# Designing a two-helix minibinder against an Actinomycetes tellurium resistance protein

The target is a tellurium resistance protein from Actinomycetes, possibly just one domain of it: MGIDLAKGGSVALAEATETLTHITVGLGWDPNRPGGEEFDLDASAIALQENDRAPSLSYFVYYNNLSSPRGEIVHRGDNLTGEGAGDDEQIDVRLDLLSSAITRIVFPVSIHNADYRHQSFGDVHGAYIRVVNTDTGDELVRYDLSSTAARDTSMLFGELHRDSGGWHFRALGEGGIAGLAQIARGYGLDV
The starting binder is a 63-residue minibinder: PPSPEKRARFAELIEMFLEFAPRAYEFRRRGDEADLEENRRLNRAALDELMELEEEIEAEAAQ

Predicted complex (target, then binder):
Amino acid sequence: MGIDLAKGGSVALAEATETLTHITVGLGWDPNRPGGEEFDLDASAIALQENDRAPSLSYFVYYNNLSSPRGEIVHRGDNLTGEGAGDDEQIDVRLDLLSSAITRIVFPVSIHNADYRHQSFGDVHGAYIRVVNTDTGDELVRYDLSSTAARDTSMLFGELHRDSGGWHFRALGEGGIAGLAQIARGYGLDV
Amino acid sequence: PPSPEKRARFAELIEMFLEFAPRAYEFRRRGDEADLEENRRLNRAALDELMELEEEIEAEAAQ
């Protein structure tokens, strides 16, 4: 049984005596909206260096760019796995393959066609992000966003961050981020 | 600093990347597998060129 985090909470993914090399980040939500159109969410992962910049846009991993250059981060597309998962999106991270320059991975999520459908994260129920040890199937940590009141259509669900003590997961639940365009320009465009 | 040509191409590639993303999501929802595959191919080509350009810019800055 893993750890349930509240917004702003953080936890080390492995104790000093454990080796953790391969995780799966799972995301899910309740698609039902009483009296309205179903919610469709799209998840991505963006690898960042200490300066909060991606090494390149190839490190924006999402449905249209399924793998980072060396397979460090892989979006599973429609090929989901896991015991009784219920995940709607899964992203694999090979922690042991990440260059030492990469110190964070963030997981932004957007509501598909939100403007047309008049949807926002304040209306979404059952949304979560969780981290699973891919080799064992054990859920290490989970963050449920069901209590957020965000009016945004894009939200940063959580992040992985490493320091000298290893990799940590932080529950974010932060709305107010710009759409994909602003994120890409903020993470990759200083030329 | 990078040349005006490299800056312009870099910006163009970023905009191509941003253009392909909403198309992929639409093709996903429609089940348009052939169009999705082509969109991914175009996106990969743009990203590969962007990586090459980034390497060129970095190499020039190190001189």
């Amino acid at each position: 049984m893993g750890i349930d985090l509240a917004k702003g909470g953080s936890v080390a993914l492995a104790e000093a005596t454990e080796t953790l090399t391969h995780i799966t980040v799972g995301l899910g939500w309740d698609p039902n909206r009483p009296g309205g159109e179903e919610f469709d969410l799209d998840a991505s992962a963006i690898a960042l260096q200490e300066n909060d910049r991606a090494p390149s846009l190839s490190y924006f991993v999402y449905y249209n760019n399924l793998s980072s250059p060396r397979g460090e981060i892989v979006h599973r597309g429609d090929n989901l796995t896991g015991e009784g998962a219920g995940d709607d999106e899964q992203i694999d991270v090979r922690l042991d393959l990440l260059s030492s320059a990469i110190t964070r991975i963030v997981f932004p999520v957007s509501i598909h066609n939100a403007d047309y459908r008049h949807q926002s994260f304040g209306d979404v129920h059952g949304a979560y992000i969780r981290v699973v040890n891919t080799d064992t199937g054990d859920e290490l940590v989970r963050y449920d966003l069901s209590s957020t009141a965000a009016r945004d259509t894009s939200m940063l669900f959580g992040e992985l961050h490493r320091d000298s003590g290893g990799w940590h997961f932080r529950a974010l639940g932060e709305g107010g981020i710009a759409g994909l365009a602003q994120i890409a320009r903020g993470y990759g465009l200083d030329v | 600093p990078p040349s005006p040509e490299k800056r312009a191409r870099f910006a163009e590639l970023i905009e191509m990347f941003l253009e392909f993303a909403p198309r992929a999501y639409e093709f996903r929802r429609r089940g348009d597998e052939a169009d999705l595959e082509e969109n991914r191919r175009l996106n990969r080509a743009a990203l590969d060129e962007l990586m090459e350009l980034e390497e060129e810019i970095e190499a020039e800055a190190a001189q």

The site combines a greasy patch with a charged, polar rim. On the target, L57 and Y62 sit in loops beside a helix carrying A181, A184 and R185. Nearby are the acidic residues D40, D42, D78 and E89, and a polar loop running through Y63, N64 and N65.

The binder covers this with two helices. In helix 1, F10, I14, F17, L18 and A21 face the greasy patch, E15 pairs with target R185, and R28 and R29 reach the acids. In helix 2, L47 and L50 cover target L57, while N39, R40, N43 and R44 hydrogen-bond along the polar loop.

The structures and binding effects described here are plausible, but they are computed, not measured. Each variant is compared with the template, meaning the best design so far.

## 1. L47G

L47 sits in the middle of helix 2, and this mutation swaps it for glycine. With the target bound by the L47G variant, the two are predicted to associate far less readily than with the template, which stays unchanged. In the template, L47 packs against target L57 and N65. The variant gives no reliable modelled interface, so its new contacts can't be read. The likely reason is that glycine has no side chain to cover L57.

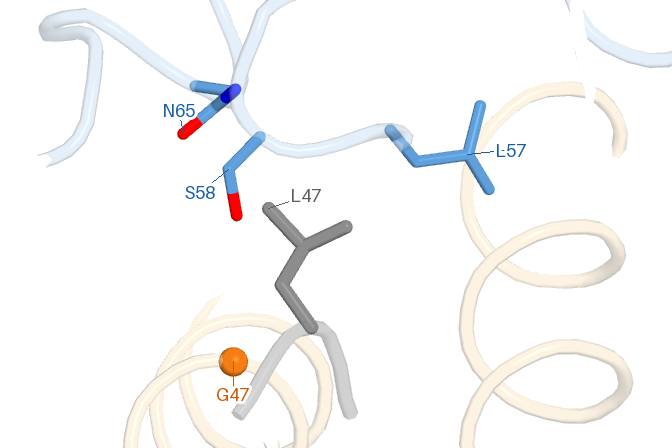
Close-up of L47G with target residues L57, S58 and N65; the old side chain is gray, the new one orange and the target's residues blue. In every panel, a dashed line is a polar contact in that particular model; the description keeps to bonds found in a majority of the models.

## 2. I14M/R29E

Both mutations are in helix 1: I14 becomes methionine and R29 becomes glutamate. The double change is predicted to hurt binding badly, so the template is kept. I14 packs on target L57, while R29 forms salt bridges with D40 and D42 and also touches H112. No dependable pose comes back for the variant. E29 probably does much of the harm, since it puts a negative charge where the target is already acidic, but the pair doesn't separate the two effects.

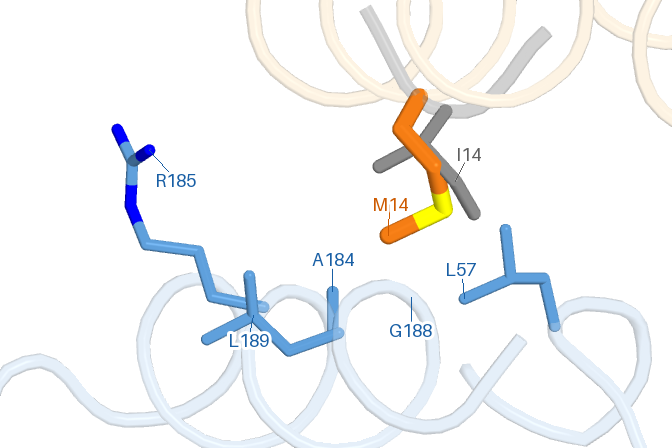
Close-up of I14M with target residues L57, A184, R185, G188 and L189.

## 3. R40L

R40, in helix 2, becomes leucine. So, the R40L variant versus the template: the variant is predicted to bind much weaker, and the template carries on as is. The R40 side chain hydrogen-bonds to the backbone of target Y63 and lies against N64 and L66. The model can't place the variant with any confidence. Leucine could still offer greasy contact, but it can't make that hydrogen bond, which plausibly matters in such a polar stretch.

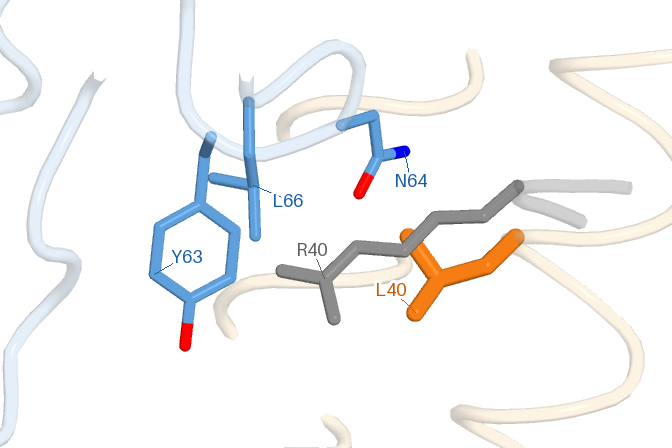
Close-up of R40L with target residues Y63, N64 and L66.

## 4. E26K/E54A

E26 in helix 1 becomes lysine, and E54 near the end of helix 2 becomes alanine. Predicted binding after E26K/E54A is far worse than that of the template, which is retained. E26 hydrogen-bonds to target H112, and E54 packs against S56. Neither contact can be traced in the variant, because its modelled pose is unreliable. K26 reverses the charge beside H112, a plausible source of trouble, though the loss can't be divided between the two positions.

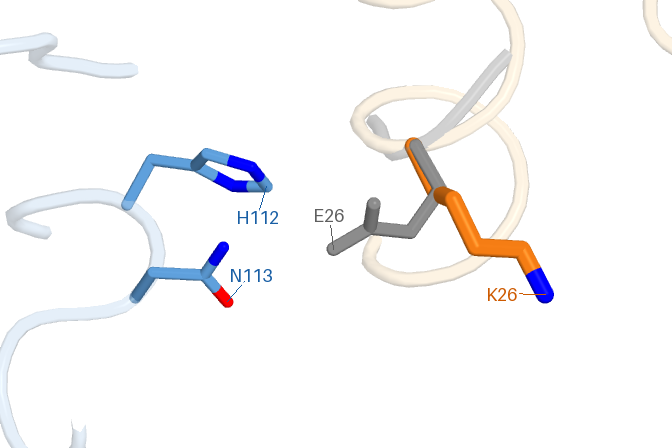
Close-up of E26K, laid onto the earlier design's pose, with target residues H112 and N113.

## 5. L50V

L50, one turn after L47 in helix 2, becomes valine. With the target bound by the L50V variant, association is predicted to be far less ready than with the template, so the mutation is dropped. L50 packs on target L57. Valine is just as greasy but smaller, so it probably covers L57 less well. That is a modest change for so large a predicted loss, and with no confident interface for the variant, the contacts don't fully explain it.

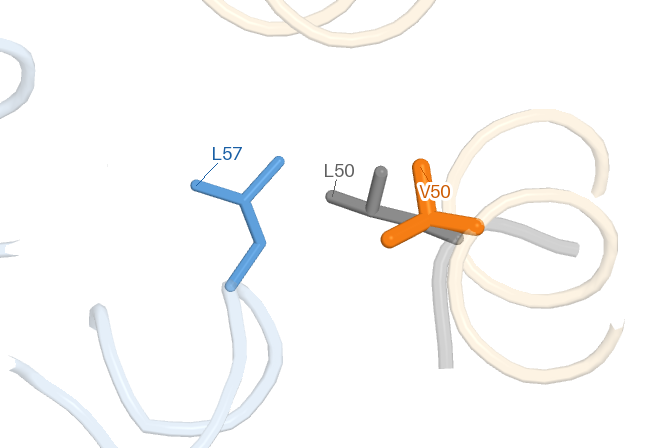
Close-up of L50V with target residue L57.

## 6. R28F

R28, toward the end of helix 1, becomes phenylalanine. The R28F change is predicted to hurt binding severely, and the template keeps its arginine. R28 is the binder's busiest charged residue: it makes salt bridges with target D42, D78 and E89 and packs on Y63. The variant has no trustworthy pose. Phenylalanine might still suit Y63, but it carries no charge to answer three acids, which is the likely problem.

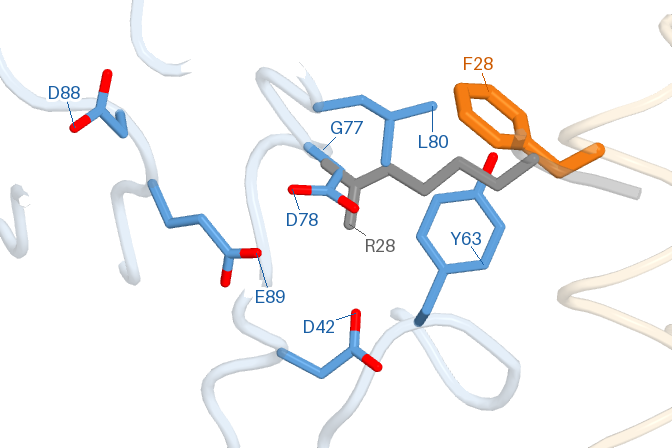
Close-up of R28F with target residues D42, Y63, G77, D78, L80, D88 and E89.

## 7. N39L/L50I

Both mutations are in helix 2: N39 becomes leucine and L50 becomes isoleucine. So, the N39L/L50I variant versus the template: the variant is predicted to bind much weaker, and the template stands. N39 hydrogen-bonds to target N64, and L50 packs on L57. The model finds no convincing placement for the pair. Leucine at 39 can't make a side-chain hydrogen bond, which may be costly next to N64. Isoleucine matches leucine in size but not in shape, and its share of the loss is unknown.

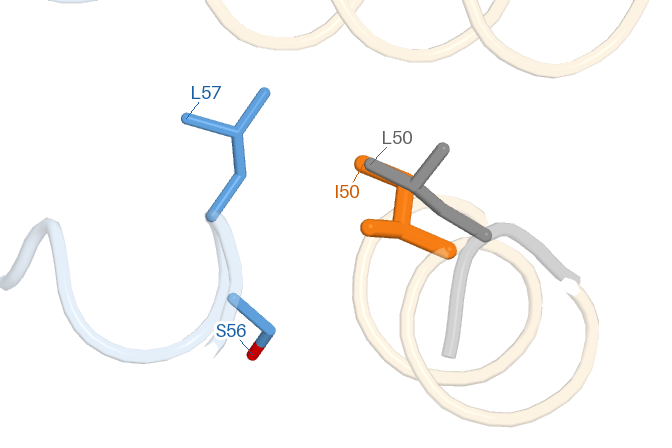
Close-up of L50I, laid onto the earlier design's pose, with target residues S56 and L57.

## 8. R29K/R40L

R29 in helix 1 becomes lysine, and R40 in helix 2 becomes leucine. Predicted binding after R29K/R40L is far worse than that of the template, which doesn't change. R29 pairs with target D40 and D42; R40 bonds to the Y63 backbone. The variant's interface can't be modelled confidently. R40L alone already gave a large predicted loss, so it may be enough to account for this one. Lysine keeps the positive charge at 29, and whether it would be tolerated there remains open.

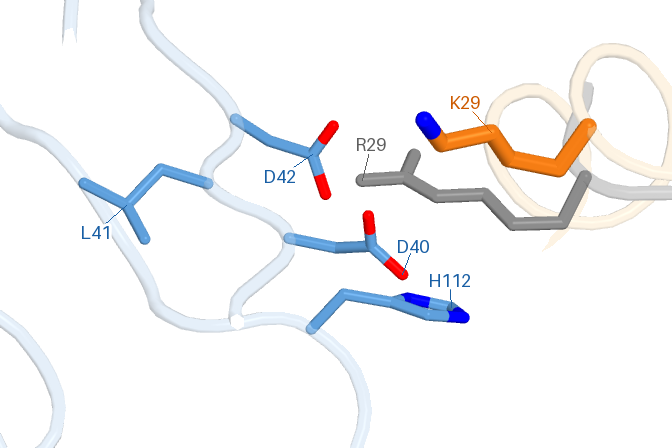
Close-up of R29K, laid onto the earlier design's pose, with target residues D40, L41, D42 and H112.

## 9. F10Y/R28Y

Two helix 1 residues, F10 and R28, both become tyrosine. With the target bound by the F10Y/R28Y variant, association is predicted to be less ready than with the template, so neither mutation is kept. This time the interface can be read. Y10 trades F10's packing on target V191 for contact with L189, including a hydrogen bond to its backbone. Y28 still touches Y63 and D78 but has lost all three salt bridges. Binder R29 also loses its contacts with D40, D42 and H112, while E54 gains packing on L189. The lost charge pairing probably outweighs the gains.

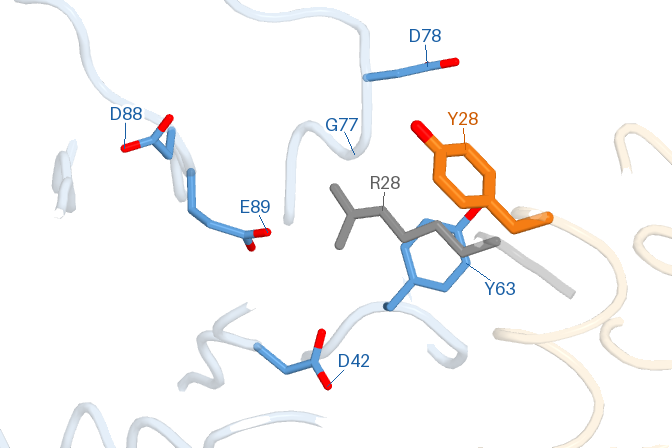
Close-up of R28Y with target residues D42, Y63, G77, D78, D88 and E89.

## 10. R29S/R40S

R29 and R40, one on each helix, both become serine. The R29S/R40S change is predicted to hurt binding greatly, and the template remains. It removes the arginine that pairs with target D40 and D42, and the one that bonds to the Y63 backbone and packs on N64 and L66. No solid pose emerges for the variant. Serine is polar but short and uncharged, so it is a poor stand-in for either arginine. How much each site contributes is unclear.

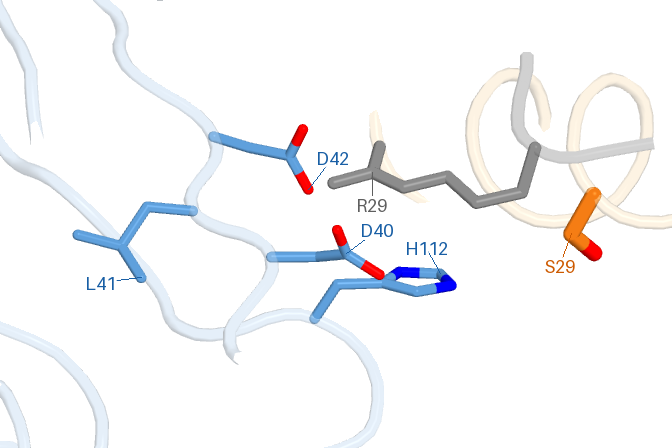
Close-up of R29S, laid onto the earlier design's pose, with target residues D40, L41, D42 and H112.

## 11. F20A/E26A

Two helix 1 residues, F20 and E26, become alanine. So, the F20A/E26A variant versus the template: the variant is predicted to bind much weaker, and the template is unchanged. F20 makes only marginal contact with target N64, whereas E26 hydrogen-bonds to H112. The variant's pose isn't reliable enough to interpret. Alanine can't replace E26's hydrogen bond, but one lost bond hardly explains so large a drop, and the contacts don't settle the role of F20.

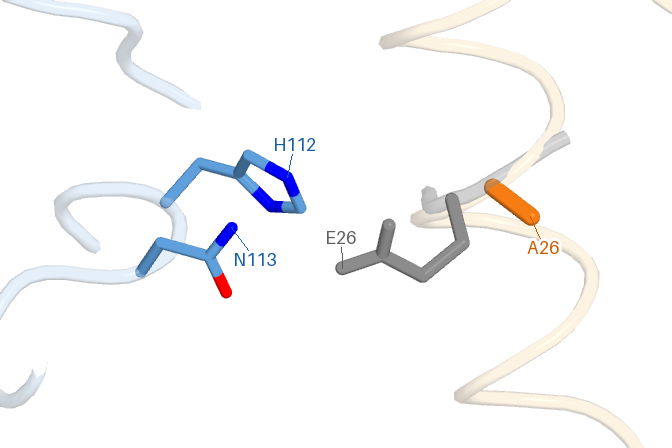
Close-up of E26A, laid onto the earlier design's pose, with target residues H112 and N113.

## 12. A21M

A21, in the middle of helix 1, becomes methionine. Predicted binding after A21M is better than that of the template, so M21 is carried forward in a new template. A21 touches only target Y62. M21 keeps that contact and adds F60, L180 and A181, while binder N43 loses its packing on N64 but keeps its hydrogen bond to the N64 backbone. The longer, greasy side chain likely fills space that alanine left uncovered.

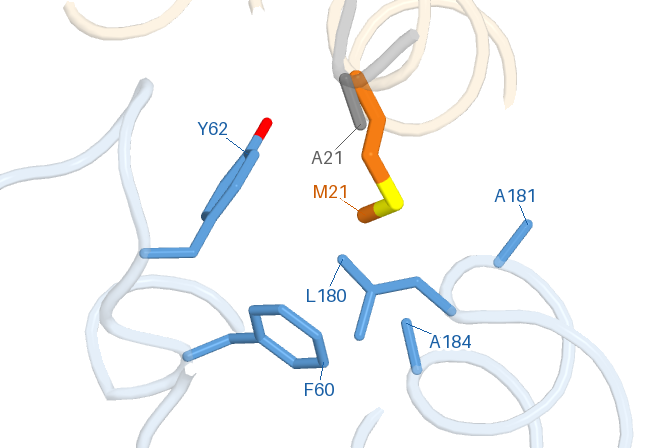
Close-up of A21M with target residues F60, Y62, L180, A181 and A184.

## 13. F17Y/M21A

In helix 1, F17 becomes tyrosine and M21 goes back to alanine. With the target bound by the F17Y/M21A variant, association is predicted to be far less ready than with the template, which keeps F17 and M21. Y17 packs on target Y62 and A184 but loses L57 and F60. A21 is back to touching Y62 alone. Undoing M21 should only return the design to its starting level, a smaller drop than this one, so F17Y looks harmful too. Tyrosine's added hydroxyl is probably a poor fit for a greasy patch.

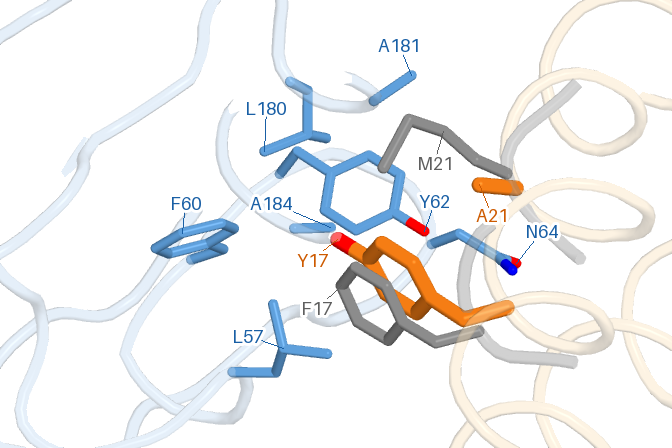
Close-up of F17Y and M21A with target residues L57, F60, Y62, N64, L180, A181 and A184.

## 14. R28K/N43R

R28 in helix 1 becomes lysine, and N43 in helix 2 becomes arginine. The R28K/N43R change is predicted to hurt binding heavily, leaving the template as it was. R28 holds target D42, D78 and E89, and the N43 side chain hydrogen-bonds to the N64 backbone. The variant can't be placed reliably. Lysine keeps the charge at 28, so the much bulkier arginine at 43 is a reasonable suspect, but the pair doesn't prove it.

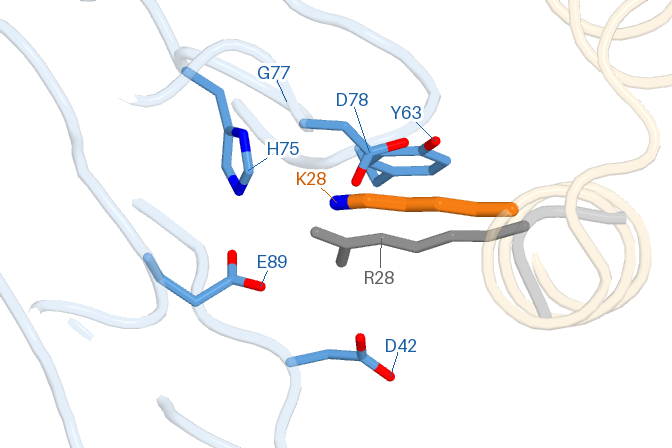
Close-up of R28K, laid onto the earlier design's pose, with target residues D42, Y63, H75, G77, D78 and E89.

## 15. M21W/R29H

M21 becomes tryptophan and R29 becomes histidine, both in helix 1. So, the M21W/R29H variant versus the template: the variant is predicted to bind much weaker, and the template keeps M21 and R29. W21 still packs on target Y62 and L180 but loses F60 and A181. H29 still touches D40 and H112 but drops the salt bridge with D42. Binder N43 regains packing on N64. Histidine is a weaker source of positive charge than arginine, which may explain part of the loss; the rest could come from W21.

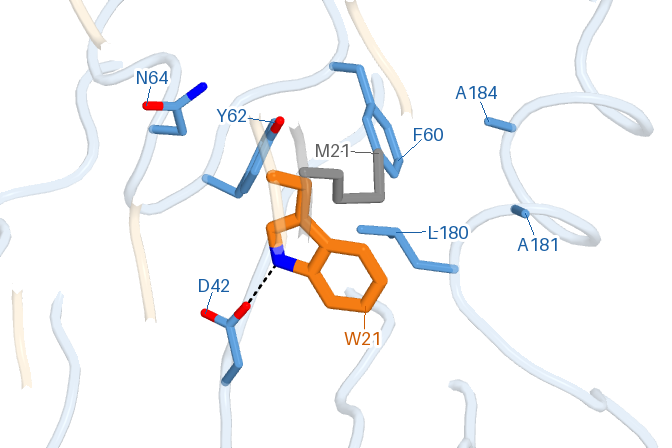
Close-up of M21W with target residues D42, F60, Y62, N64, L180, A181 and A184.

## 16. I14V/L18I

Two greasy helix 1 residues change: I14 becomes valine and L18 becomes isoleucine. Predicted binding after I14V/L18I is far better than that of the template, and both mutations are carried forward. V14 stays on target L57 and trades L189 for G188. I18 keeps A181 and R185 and adds A184. Elsewhere in the binder, R7 gains V191, F10 gains Y187 and E54 gains S56, while M21 loses F60 and R44 loses its hydrogen bond to N65. The new side chains may simply fit this patch better, but the contact changes are small for such a large gain, and the two mutations aren't separated.

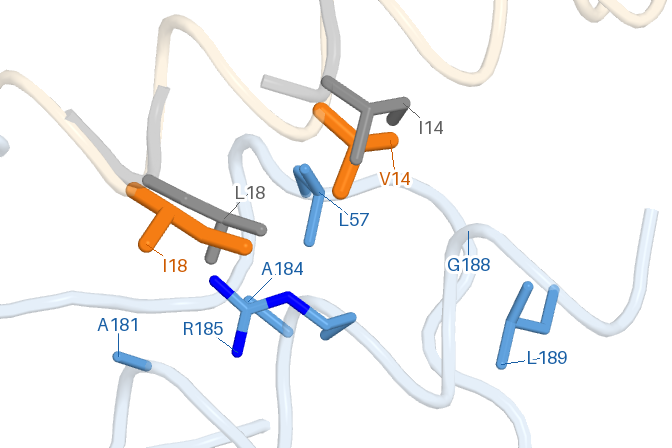
Close-up of L18I and I14V with target residues L57, A181, A184, R185, G188 and L189.

## 17. I18K/R40V

I18 in helix 1 becomes lysine, and R40 in helix 2 becomes valine. With the target bound by the I18K/R40V variant, association is predicted to be far less ready than with the template, which keeps both residues. I18 packs on target A181, A184 and R185, and R40 bonds to the Y63 backbone. No credible interface is modelled for the variant. Lysine puts a positive charge beside R185, a likely clash of like charges, while valine can't make R40's hydrogen bond. Either could be responsible.

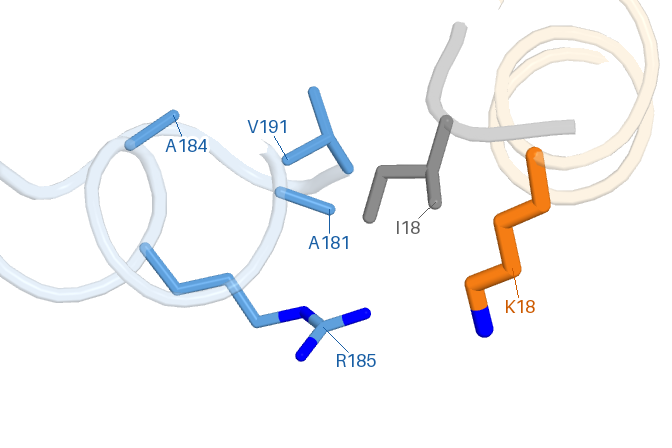
Close-up of I18K with target residues A181, A184, R185 and V191.

## The overall best

The best design carries A21M, I14V and L18I, and is predicted to bind far better than the starting binder: PPSPEKRARFAELVEMFIEFMPRAYEFRRRGDEADLEENRRLNRAALDELMELEEEIEAEAAQ

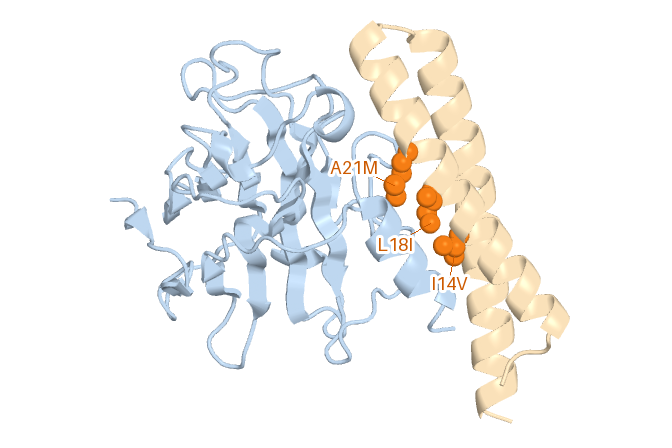
The whole final complex, with the target in pale blue, the binder in pale orange and the side chains that differ from the start as orange spheres.

## What this target wants from a binder

The predictions favor a greasy face on helix 1, fitted closely to the target's L57, Y62, A181 and A184. Position 17 does best as phenylalanine, and 21 as methionine: alanine covers too little, and tryptophan did poorly in a pair. Valine at 14 and isoleucine at 18 are favored together, with their separate shares unknown. Lysine at 18 is best avoided, though it was only tried alongside a change at R40.

Helix 2 needs leucine at 47 and 50 to cover L57. Glycine at 47 and valine at 50 each fail alone in the predictions, and isoleucine at 50 fails in a pair.

Around the rim, the predictions favor arginine at 28 and 29, facing D40, D42, D78 and E89. Losing the charge at 28 is costly, and every replacement at 29 came in a losing pair. Lysine remains unresolved at both positions. R40 should also stay: leucine fails there alone, and serine and valine fail in pairs. N39, N43 and E26 are best left in place to keep their hydrogen bonds, though the evidence for each comes only from paired mutations.